What improves a minibinder against the Bacteroides tail fiber assembly protein?

The most distinctive residue at this site is a histidine on the target, held in a loop between a proline and a tyrosine. It is aromatic and polar at once, so a binder can both stack against it and hydrogen-bond to it. The target is the tail fiber assembly protein from Bacteroides, possibly just one domain of it, and the binder is a 75-residue minibinder. The structures and binding effects below all came out of a prediction model; none was measured in a laboratory.

Target sequence: MEKYIYLDRENAKKGTALVFAVKDHPVKDYPAYFGGKAIEFVGEDLPHYITYVQDGDKEYVREATRIELYERGIISLPANETVSDGAIVKKTREQLVADGVITLESELSKARFDRKRQLEAVDLYDKAVLRGDVQETEMQKSIRDTYRNNWLTITDRYTDISIPIESMYPLMPDFIAYFYS

Starting binder: GLTLEEAKEKIKEILKDNPEIAKLLIELVEYFAAQSDGPTIVVKPERDGKSLRISVYVIHPETGKIDYHAARINQ

Predicted starting complex, target first:
């Protein structure tokens, strides 16, 4: 629900919200209504942080942007973000590796967790085959064995952390994926 | 609810570290409280980390009108 929040202009220039009034509709001639001191903000509620903007002859108040909060020292950036060309951007994988955020051990741990889940899924499928609930060809059996082995060996084969370990994940064979569909 | 004088004292206490803002908020509340006979005033401080919001409601019993004023102080 949109509200019309009337703020003291001089305090808004300092980033401080002093609210004269809140209305559910715009006030006609609101500058005169508060002795010329008010500036309108439109939103659902009073923001925690505001920015006063002078754009030529126009003035307005908006919620402070995330980069403004960072520049004012109000927030910190998470380890995967940085400032580039006046905007908050995600760090590249190369930068995350250089910063120690991505390590060989962090990648291997991720794959060990995912491997456990995938091998458990293959094991349930295997039990259905052994019980006769699923018919499997000799070719399908060979494909399943290869899939299992690709999971079992992934931590021994992964050495280049510039590449995400997920890019080496074997794709679940269609006949196993179909069993779970 | 508070009388006007009780509300002014509560605003001064809540905003003791920001006396300039307290003065301005009190002036707003005084102006709108004078527009009816015997309004009830609610003063509600809310903290959220380093941010303090002080909300003031001036309740006019004969019309049911509620005037809202507030300040937000950030560290």
């Amino acid at each position: 629900m949109e509200k019309y929040i009337y703020l003291d202009r001089e305090n808004a220039k300092k980033g401080t919200a002093l609210v004269f009034a809140v209305k559910d509709h715009p006030v006609k001639d609101y500058p005169a209504y508060f002795g010329g001191k008010a500036i309108e903000f439109v939103g659902e509620d009073l923001p925690h942080y505001i920015t006063y903007v002078q754009d030529g002859d126009k003035e307005y108040v908006r919620e402070a942007t995330r980069i403004e909060l960072y520049e004012r020292g109000i927030i910190s950036l998470p380890a995967n973000e940085t400032v580039s060309d006046g905007a908050i951007v995600k760090k590249t994988r190369e930068q995350l590796v250089a910063d120690g955020v991505i390590t060989l051990e962090s990648e291997l741990s991720k794959a060990r967790f995912d491997r456990k889940r995938q091998l458990e899924a293959v094991d349930l499928y295997d039990k259905a085959v052994l019980r006769g609930d699923v018919q499997e060809t000799e070719m399908q059996k060979s494909i399943r064995d290869t899939y299992r082995n690709n999971w079992l060996t992934i931590t021994d084969r992964y050495t280049d952390i510039s590449i995400p370990i997920e890019s080496m994940y074997p794709l679940m064979p269609d006949f196993i994926a179909y069993f779970y569909s | 609810g508070l009388t006007l004088e009780e509300a002014k004292e509560k605003i001064k206490e809540i905003l003791k570290d920001n006396p300039e803002i307290a003065k301005l908020l009190i002036e707003l509340v005084e102006y709108f409280a004078a527009q009816s006979d015997g309004p009830t005033i609610v003063v509600k401080p809310e903290r959220d980390g380093k941010s303090l919001r002080i909300s003031v409601y001036v309740i006019h019993p004969e019309t049911g009108k509620i005037d809202y004023h507030a300040a937000r102080i950030n560290q």

That histidine is target His48. Its loop also holds Asp45, Leu46, Pro47 and Tyr49, and beside it runs a greasy strand, Ala17 to Val22. In the starting model, binder helix 2 set Leu24, Leu25 and Leu28 against target Leu18. Binder strand 3 ran along the target strand, pairing backbone to backbone through Ala70 and Arg72. Asp48 and Arg53, on binder strands 1 and 2, faced the loop.

Each step below changed the best design so far, which I call the baseline. All mutations are in the binder.

1. The first mutation was Arg53 to His, on strand 2. In the baseline, Arg53 formed a salt bridge with target Asp45. The Arg53 to His substitution was predicted to reduce affinity for the target, so the baseline stayed as it was. The model found no placement it could trust, so there are no new contacts to read. Histidine is shorter than arginine and often uncharged, which probably made it a poorer partner for the acidic Asp45.

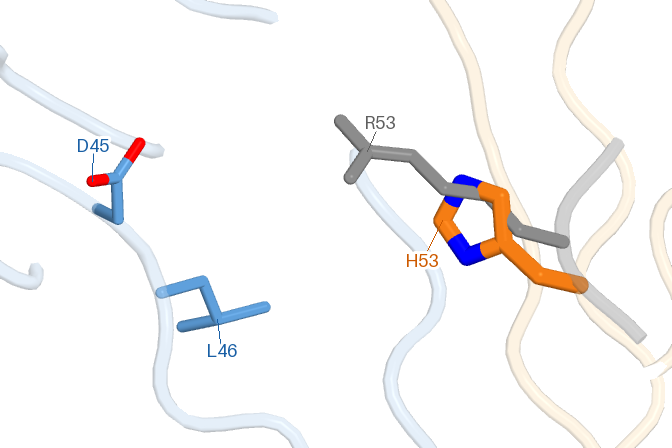
Arg53 to His near target Asp45 and Leu46, with the old side chain in gray, the new one in orange and the target's residues in blue. In every panel, a dashed line is a polar contact in that particular model; only those that persist from model to model count as bonds in the text.

2. This step paired Ala71 to Lys with Arg72 to His, neighbors on strand 3. Ala71 made only slight contact with target Ala17 and Leu18. Arg72 did much more: its backbone paired with Ala17, and its side chain hydrogen-bonded to His48 and to the backbone of Pro47 while lying against both residues. According to the prediction, the pair made the binder much worse at holding the target, and the baseline was kept. No reliable pose emerged. Losing arginine's long, charged side chain may have contributed, but the two mutations can't be separated.

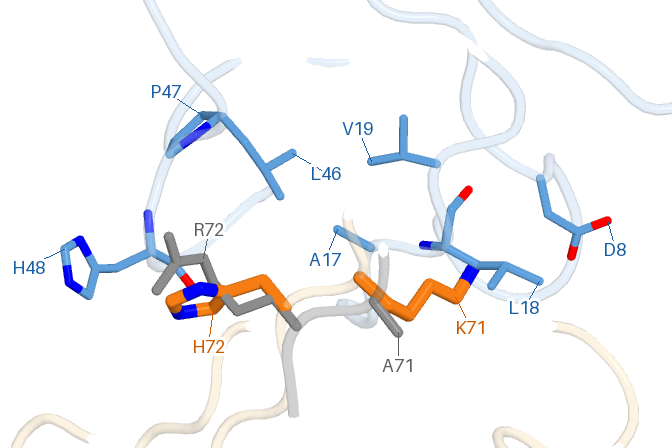
Arg72 to His and Ala71 to Lys, laid onto the earlier design's pose, with target Asp8, Ala17, Leu18, Val19, Leu46, Pro47 and His48.

3. Next came His69 to Ile and Ala70 to Glu, also on strand 3. The His69 side chain hydrogen-bonded to the backbone of target Phe20, while Ala70 paired backbone to backbone with Val19 and rested against it. Basically, the model had this pair pushing binding sharply downward, and the baseline didn't change. The binder no longer settled anywhere with confidence. Isoleucine can't make a side-chain hydrogen bond, and glutamate brings charge to greasy Val19; either could plausibly be to blame.

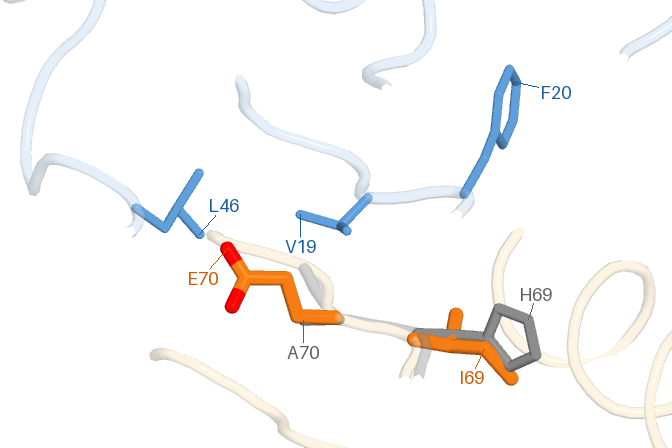
Ala70 to Glu and His69 to Ile, laid onto the earlier design's pose, with target Val19, Phe20 and Leu46.

4. Three mutations went in together: Leu24 to Met, Ala70 to Thr and Arg72 to Gln. Leu24 packed on target Leu18 from helix 2, Ala70 sat on Val19, and Arg72 held Ala17, Pro47 and His48 as before. The triple substitution was predicted to reduce affinity for the target by a wide margin, so the baseline stood. With no dependable pose, the contacts can't say which mutation mattered. Threonine's extra bulk next to Val19 is one candidate.

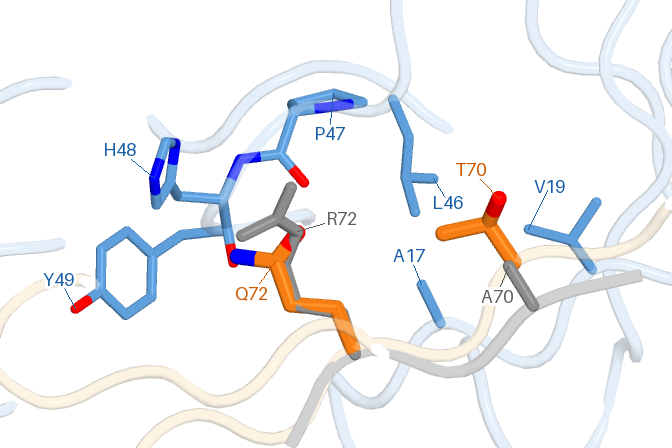
Arg72 to Gln and Ala70 to Thr, laid onto the earlier design's pose, with target Ala17, Val19, Leu46, Pro47, His48 and Tyr49.

5. Here Ala70 to Glu was tried alone. Ala70 was still the small residue pairing with the backbone of target Val19 and resting on its side chain. According to the prediction, Ala70 to Glu made the binder much worse at holding the target, and the baseline was retained. Again the model gave no pose worth trusting. This time nothing else had changed, so glutamate by itself was enough, probably because a larger, charged side chain suits Val19 badly.

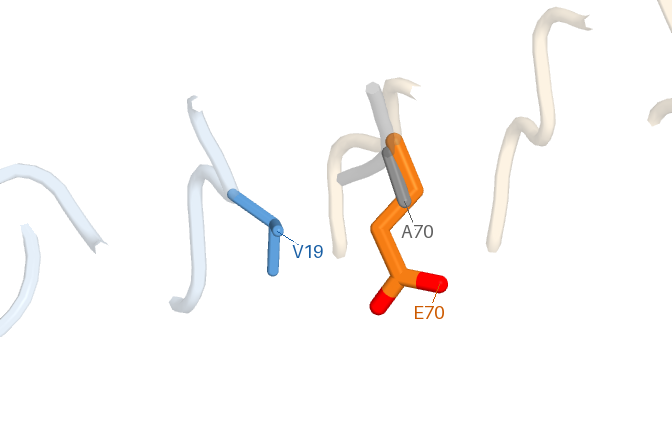
Ala70 to Glu beside target Val19.

6. This step combined Leu28 to Phe on helix 2 with Ala70 to Ser and Ala71 to Met on strand 3. Leu28 packed on target Leu18 and Phe20, Ala70 on Val19, and Ala71 lightly met Ala17 and Leu18. Basically, the three together were predicted to push binding far downward, leaving the baseline in place. The modelled interface could not be placed reliably. Serine is nearly as small as alanine but more polar, which may have hurt beside Val19, though any of the three could be responsible.

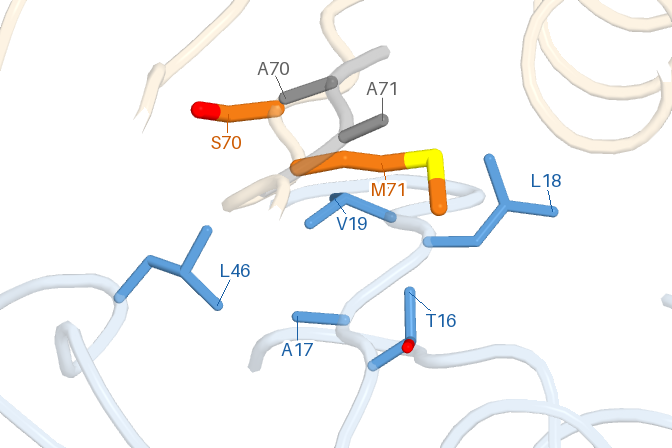
Ala70 to Ser and Ala71 to Met, laid onto the earlier design's pose, with target Thr16, Ala17, Leu18, Val19 and Leu46.

7. The mutations were Leu24 to Val, Leu28 to Ala and Arg72 to Ile. The two leucines covered target Leu18, with Leu28 also reaching Phe20, and Arg72 bridged Ala17, Pro47 and His48. The combined substitution was predicted to reduce affinity for the target strongly, and the baseline carried on. No confident arrangement came back. Both helix replacements are smaller than leucine and isoleucine lacks arginine's polar group, so lost greasy cover and lost hydrogen bonds are both plausible causes.

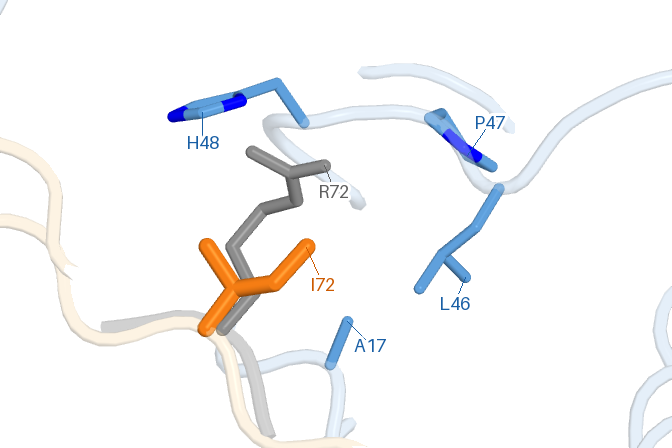
Arg72 to Ile near target Ala17, Leu46, Pro47 and His48.

8. Arg72 to Leu was a single mutation. The arginine's side chain hydrogen-bonded to target His48 and to the backbone of Pro47, and its backbone paired with Ala17. According to the prediction, Arg72 to Leu made the binder worse at holding the target, and the baseline remained. The model wasn't sure where this variant sat. Leucine can't form side-chain hydrogen bonds, which likely explains at least part of the loss.

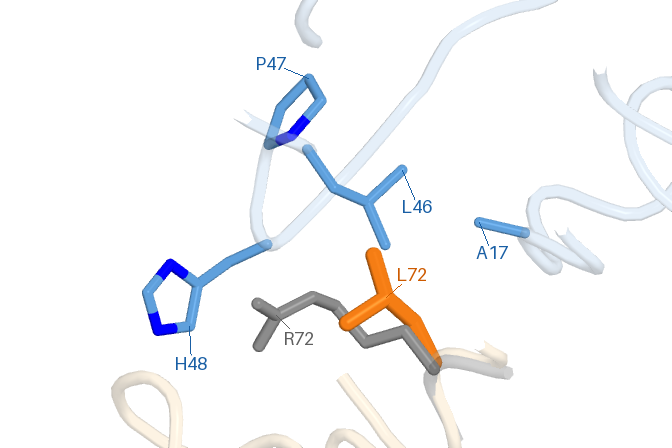
Arg72 to Leu, laid onto the earlier design's pose, with target Ala17, Leu46, Pro47 and His48.

9. Leu25 to Ser was also tested alone. Leu25, on helix 2, packed on target Leu18. Basically, the mutation was predicted to push binding steeply downward, so the baseline was unchanged. No trustworthy pose was found. Serine is smaller and polar, and so probably a poor cover for Leu18.

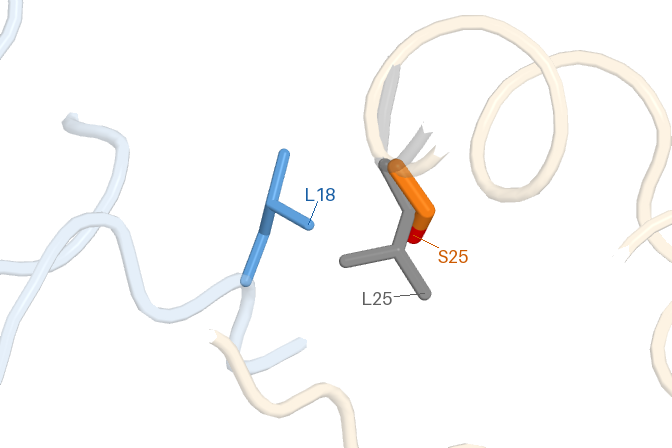
Leu25 to Ser, laid onto the earlier design's pose, with target Leu18.

10. Three mutations arrived together: Phe32 to Asp on helix 2, Asp48 to His on strand 1 and Arg53 to Tyr on strand 2. Phe32 only grazed target Tyr33 and Phe34, Asp48 hydrogen-bonded to and lay against target His48, and Arg53 bridged to Asp45. The triple substitution was predicted to enhance affinity for the target greatly, and it became the new baseline. Binder His48 now hydrogen-bonded to Asp45 and packed on Asp45 and Leu46. Tyr53 packed on Ala17 and Leu46, and its side chain hydrogen-bonded to the backbone of Pro47. Asp32 had no steady contact. Elsewhere, binder Lys50 came to rest on target His48, while Asn74 lost its contacts with His48 and Tyr49. Replacing an acid near the acidic Asp45 may have helped, but the three can't be credited separately.

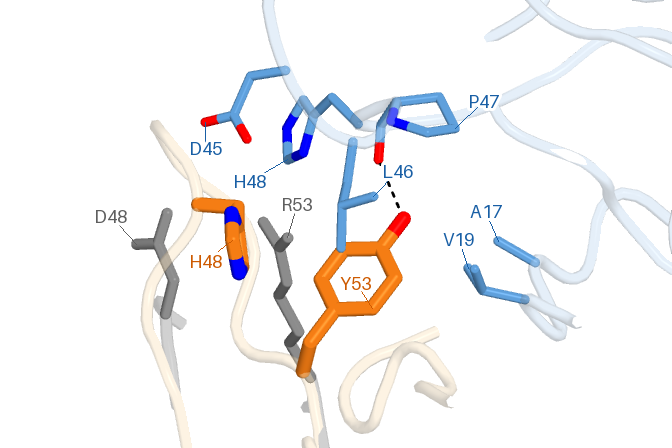
Arg53 to Tyr and Asp48 to His, with target Ala17, Val19, Asp45, Leu46, Pro47 and His48.

11. From that new baseline, the mutations were Leu28 to Met, Lys50 to Tyr and Ala70 to Ile. Leu28 packed on target Phe20, Lys50 on His48, and Ala70 on Val19 with its backbone pairing intact. According to the prediction, the trio made the binder much worse at holding the target, so the baseline held. The model could not place the complex confidently. Isoleucine is much bulkier than alanine, which may have crowded Val19, though the other two changes are not cleared.

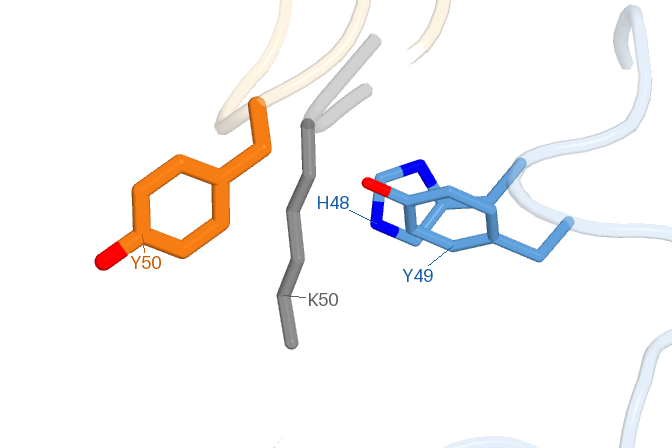
Lys50 to Tyr, laid onto the earlier design's pose, with target His48 and Tyr49.

12. Leu24 to Gln was a single mutation on helix 2. Leu24 packed on target Leu18 and did nothing else of note. Basically, it was predicted to push binding upward, a plain gain rather than a large one, and Gln24 joined the baseline. The glutamine still packed on Leu18 and added a hydrogen bond to target Asn11. A polar side chain near a polar asparagine is the likely reason.

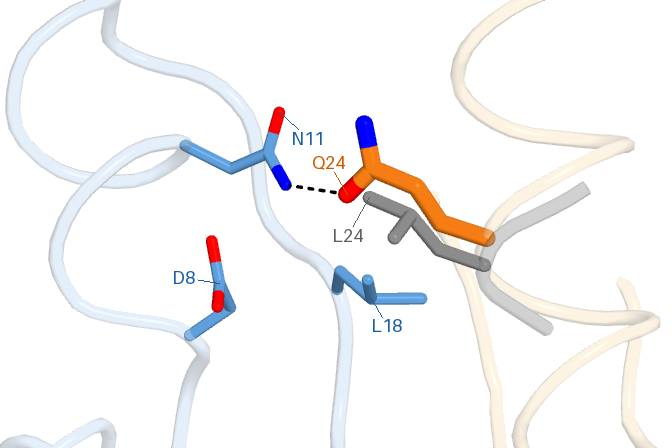
Leu24 to Gln near target Asp8, Asn11 and Leu18.

13. This step brought Ser51 to Tyr, Tyr68 to Arg and Arg72 to Val. Ser51 hydrogen-bonded to target His48, Tyr68 packed on Val22, and Arg72 paired with Ala17 and hydrogen-bonded to Tyr49 and the backbone of His48. The triple substitution was predicted to reduce affinity for the target heavily, and the baseline was kept. The binder's pose shifted. Tyr51 packed on His48 and Tyr49, Arg68 on Val22 and Leu46, and Val72 kept the Ala17 pairing. The side-chain hydrogen bonds from positions 51 and 72 were gone, which may be part of the reason.

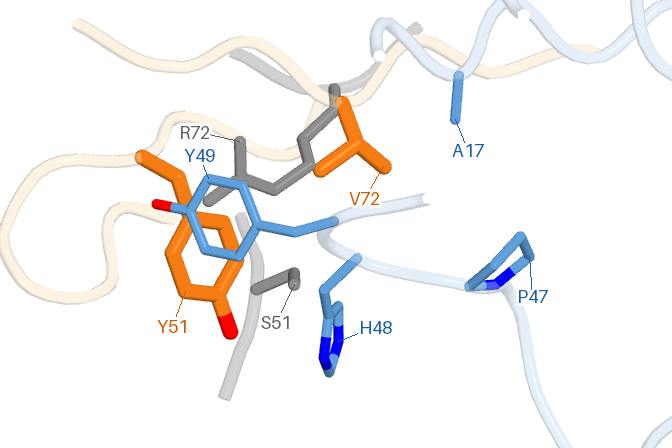
Arg72 to Val and Ser51 to Tyr, with target Ala17, Pro47, His48 and Tyr49.

14. The mutations were Tyr53 to Ile, Ala71 to Tyr and Gln75 to Lys. Tyr53 packed on target Ala17 and Leu46 and hydrogen-bonded to the backbone of Pro47; Ala71 hardly met Ala17 and Leu18; Gln75, near the binder's end, packed on Thr16. According to the prediction, this set made the binder much worse at holding the target, and the baseline stayed put. No firm pose was returned. Isoleucine can't replace tyrosine's side-chain hydrogen bond, a possible but unisolated cause.

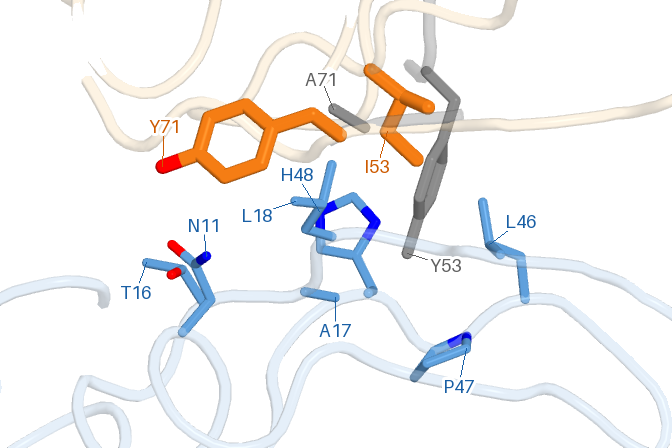
Tyr53 to Ile and Ala71 to Tyr, with target Asn11, Thr16, Ala17, Leu18, Leu46, Pro47 and His48.

15. Leu28 to Phe, Ser51 to His and Tyr68 to Phe were made together. Leu28 packed on target Leu18 and Phe20, Ser51 hydrogen-bonded to His48, and Tyr68 packed on Val22. Basically, the model saw binding pushed far downward, and the baseline was not replaced. Yet Phe28 and Phe68 kept their predecessors' contacts, and His51 packed on His48 and Tyr49. Only the Ser51 hydrogen bond was missing, so the contacts don't really explain so large a drop.

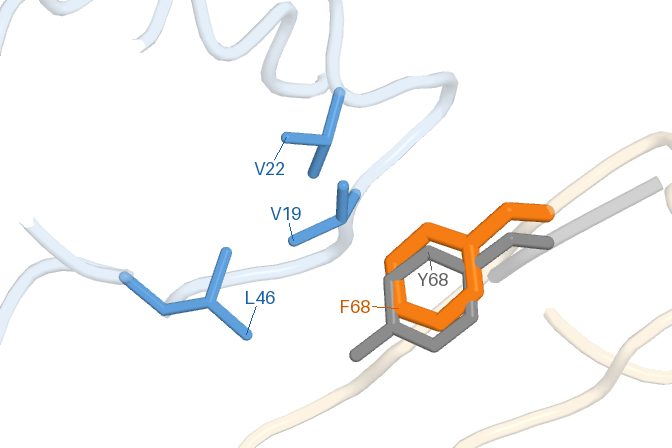
Tyr68 to Phe near target Val19, Val22 and Leu46.

16. This step joined Leu25 to Glu with Ser51 to Asp. Leu25 packed on target Leu18, and Ser51 hydrogen-bonded to and rested on His48. The double substitution was predicted to reduce affinity for the target by a large amount, so the baseline went forward unaltered. The model offered no pose to rely on. A charged glutamate against greasy Leu18 is a likely problem, while the share owed to Asp51 is unknown.

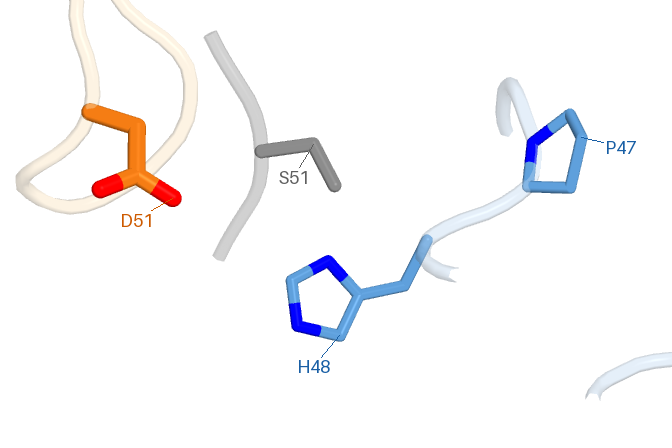
Ser51 to Asp, laid onto the earlier design's pose, with target Pro47 and His48.

17. Tyr53 to Arg was paired with Arg72 to Gln. Tyr53 packed on target Ala17 and Leu46 and bonded to the backbone of Pro47. Arg72 paired with Ala17 and hydrogen-bonded to Tyr49 and the backbone of His48. According to the prediction, the pair made the binder better at holding the target, and it became the baseline. Arg53 regained the salt bridge with Asp45 and hydrogen-bonded to the backbone of Leu46. Gln72 kept the Ala17 pairing and hydrogen-bonded to the backbones of Pro47 and His48. Binder His48 left Asp45 and packed on target His48. Opposite charges at Arg53 and Asp45 probably helped, though the pair was never split.

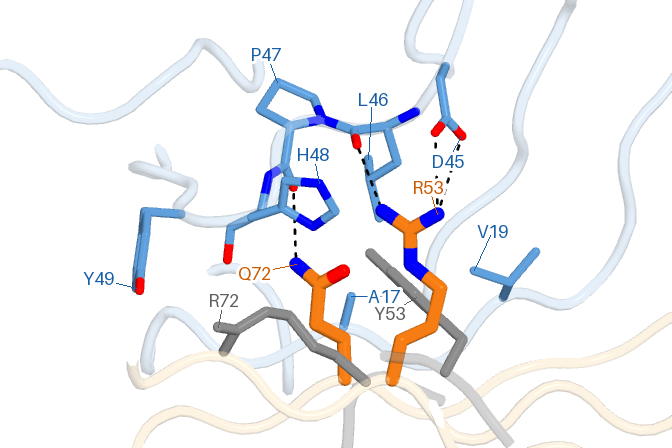
Arg72 to Gln and Tyr53 to Arg, with target Ala17, Val19, Asp45, Leu46, Pro47, His48 and Tyr49.

The step 17 design was the overall best, predicted to bind far better than the start. It differs from the start by Gln24, Asp32, His48 and Gln72; Arg53 is back to its original identity.

Final binder: GLTLEEAKEKIKEILKDNPEIAKQLIELVEYDAAQSDGPTIVVKPERHGKSLRISVYVIHPETGKIDYHAAQINQ

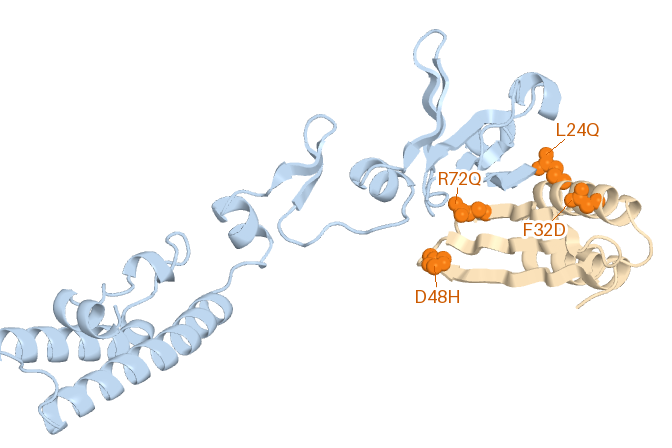
The whole final complex, with the target in pale blue, the binder in pale orange and the side chains that differ from the start as orange spheres.

So what does this target want from a binder? The predictions favored a greasy helix face over target Leu18 and Phe20. Leu25 is the clearest case, since serine alone cost a great deal. Leu28 also looked worth keeping, though its replacements always came with other changes. Position 24 is different: glutamine alone did better than leucine by reaching Asn11 while still covering Leu18.

On strand 3, the predictions favored a small, uncharged residue at position 70, against Val19. Glutamate failed there alone, and threonine, serine and isoleucine failed in company. Position 72 seemed to want a long, polar side chain for the loop around Pro47 and His48. Leucine alone was worse than arginine; glutamine appeared in one losing set and one winning pair, so its own value is unsettled.

Facing the loop, arginine at 53 suited Asp45 better than histidine did, although tyrosine also served in a winning set. Histidine at 48 came in with that same set, so its credit is shared. Ser51 and Tyr68 are best left alone for now, as every set that changed them lost. Above all, the predictions advise against putting charge or bulk against Val19, or polar groups in place of Leu25.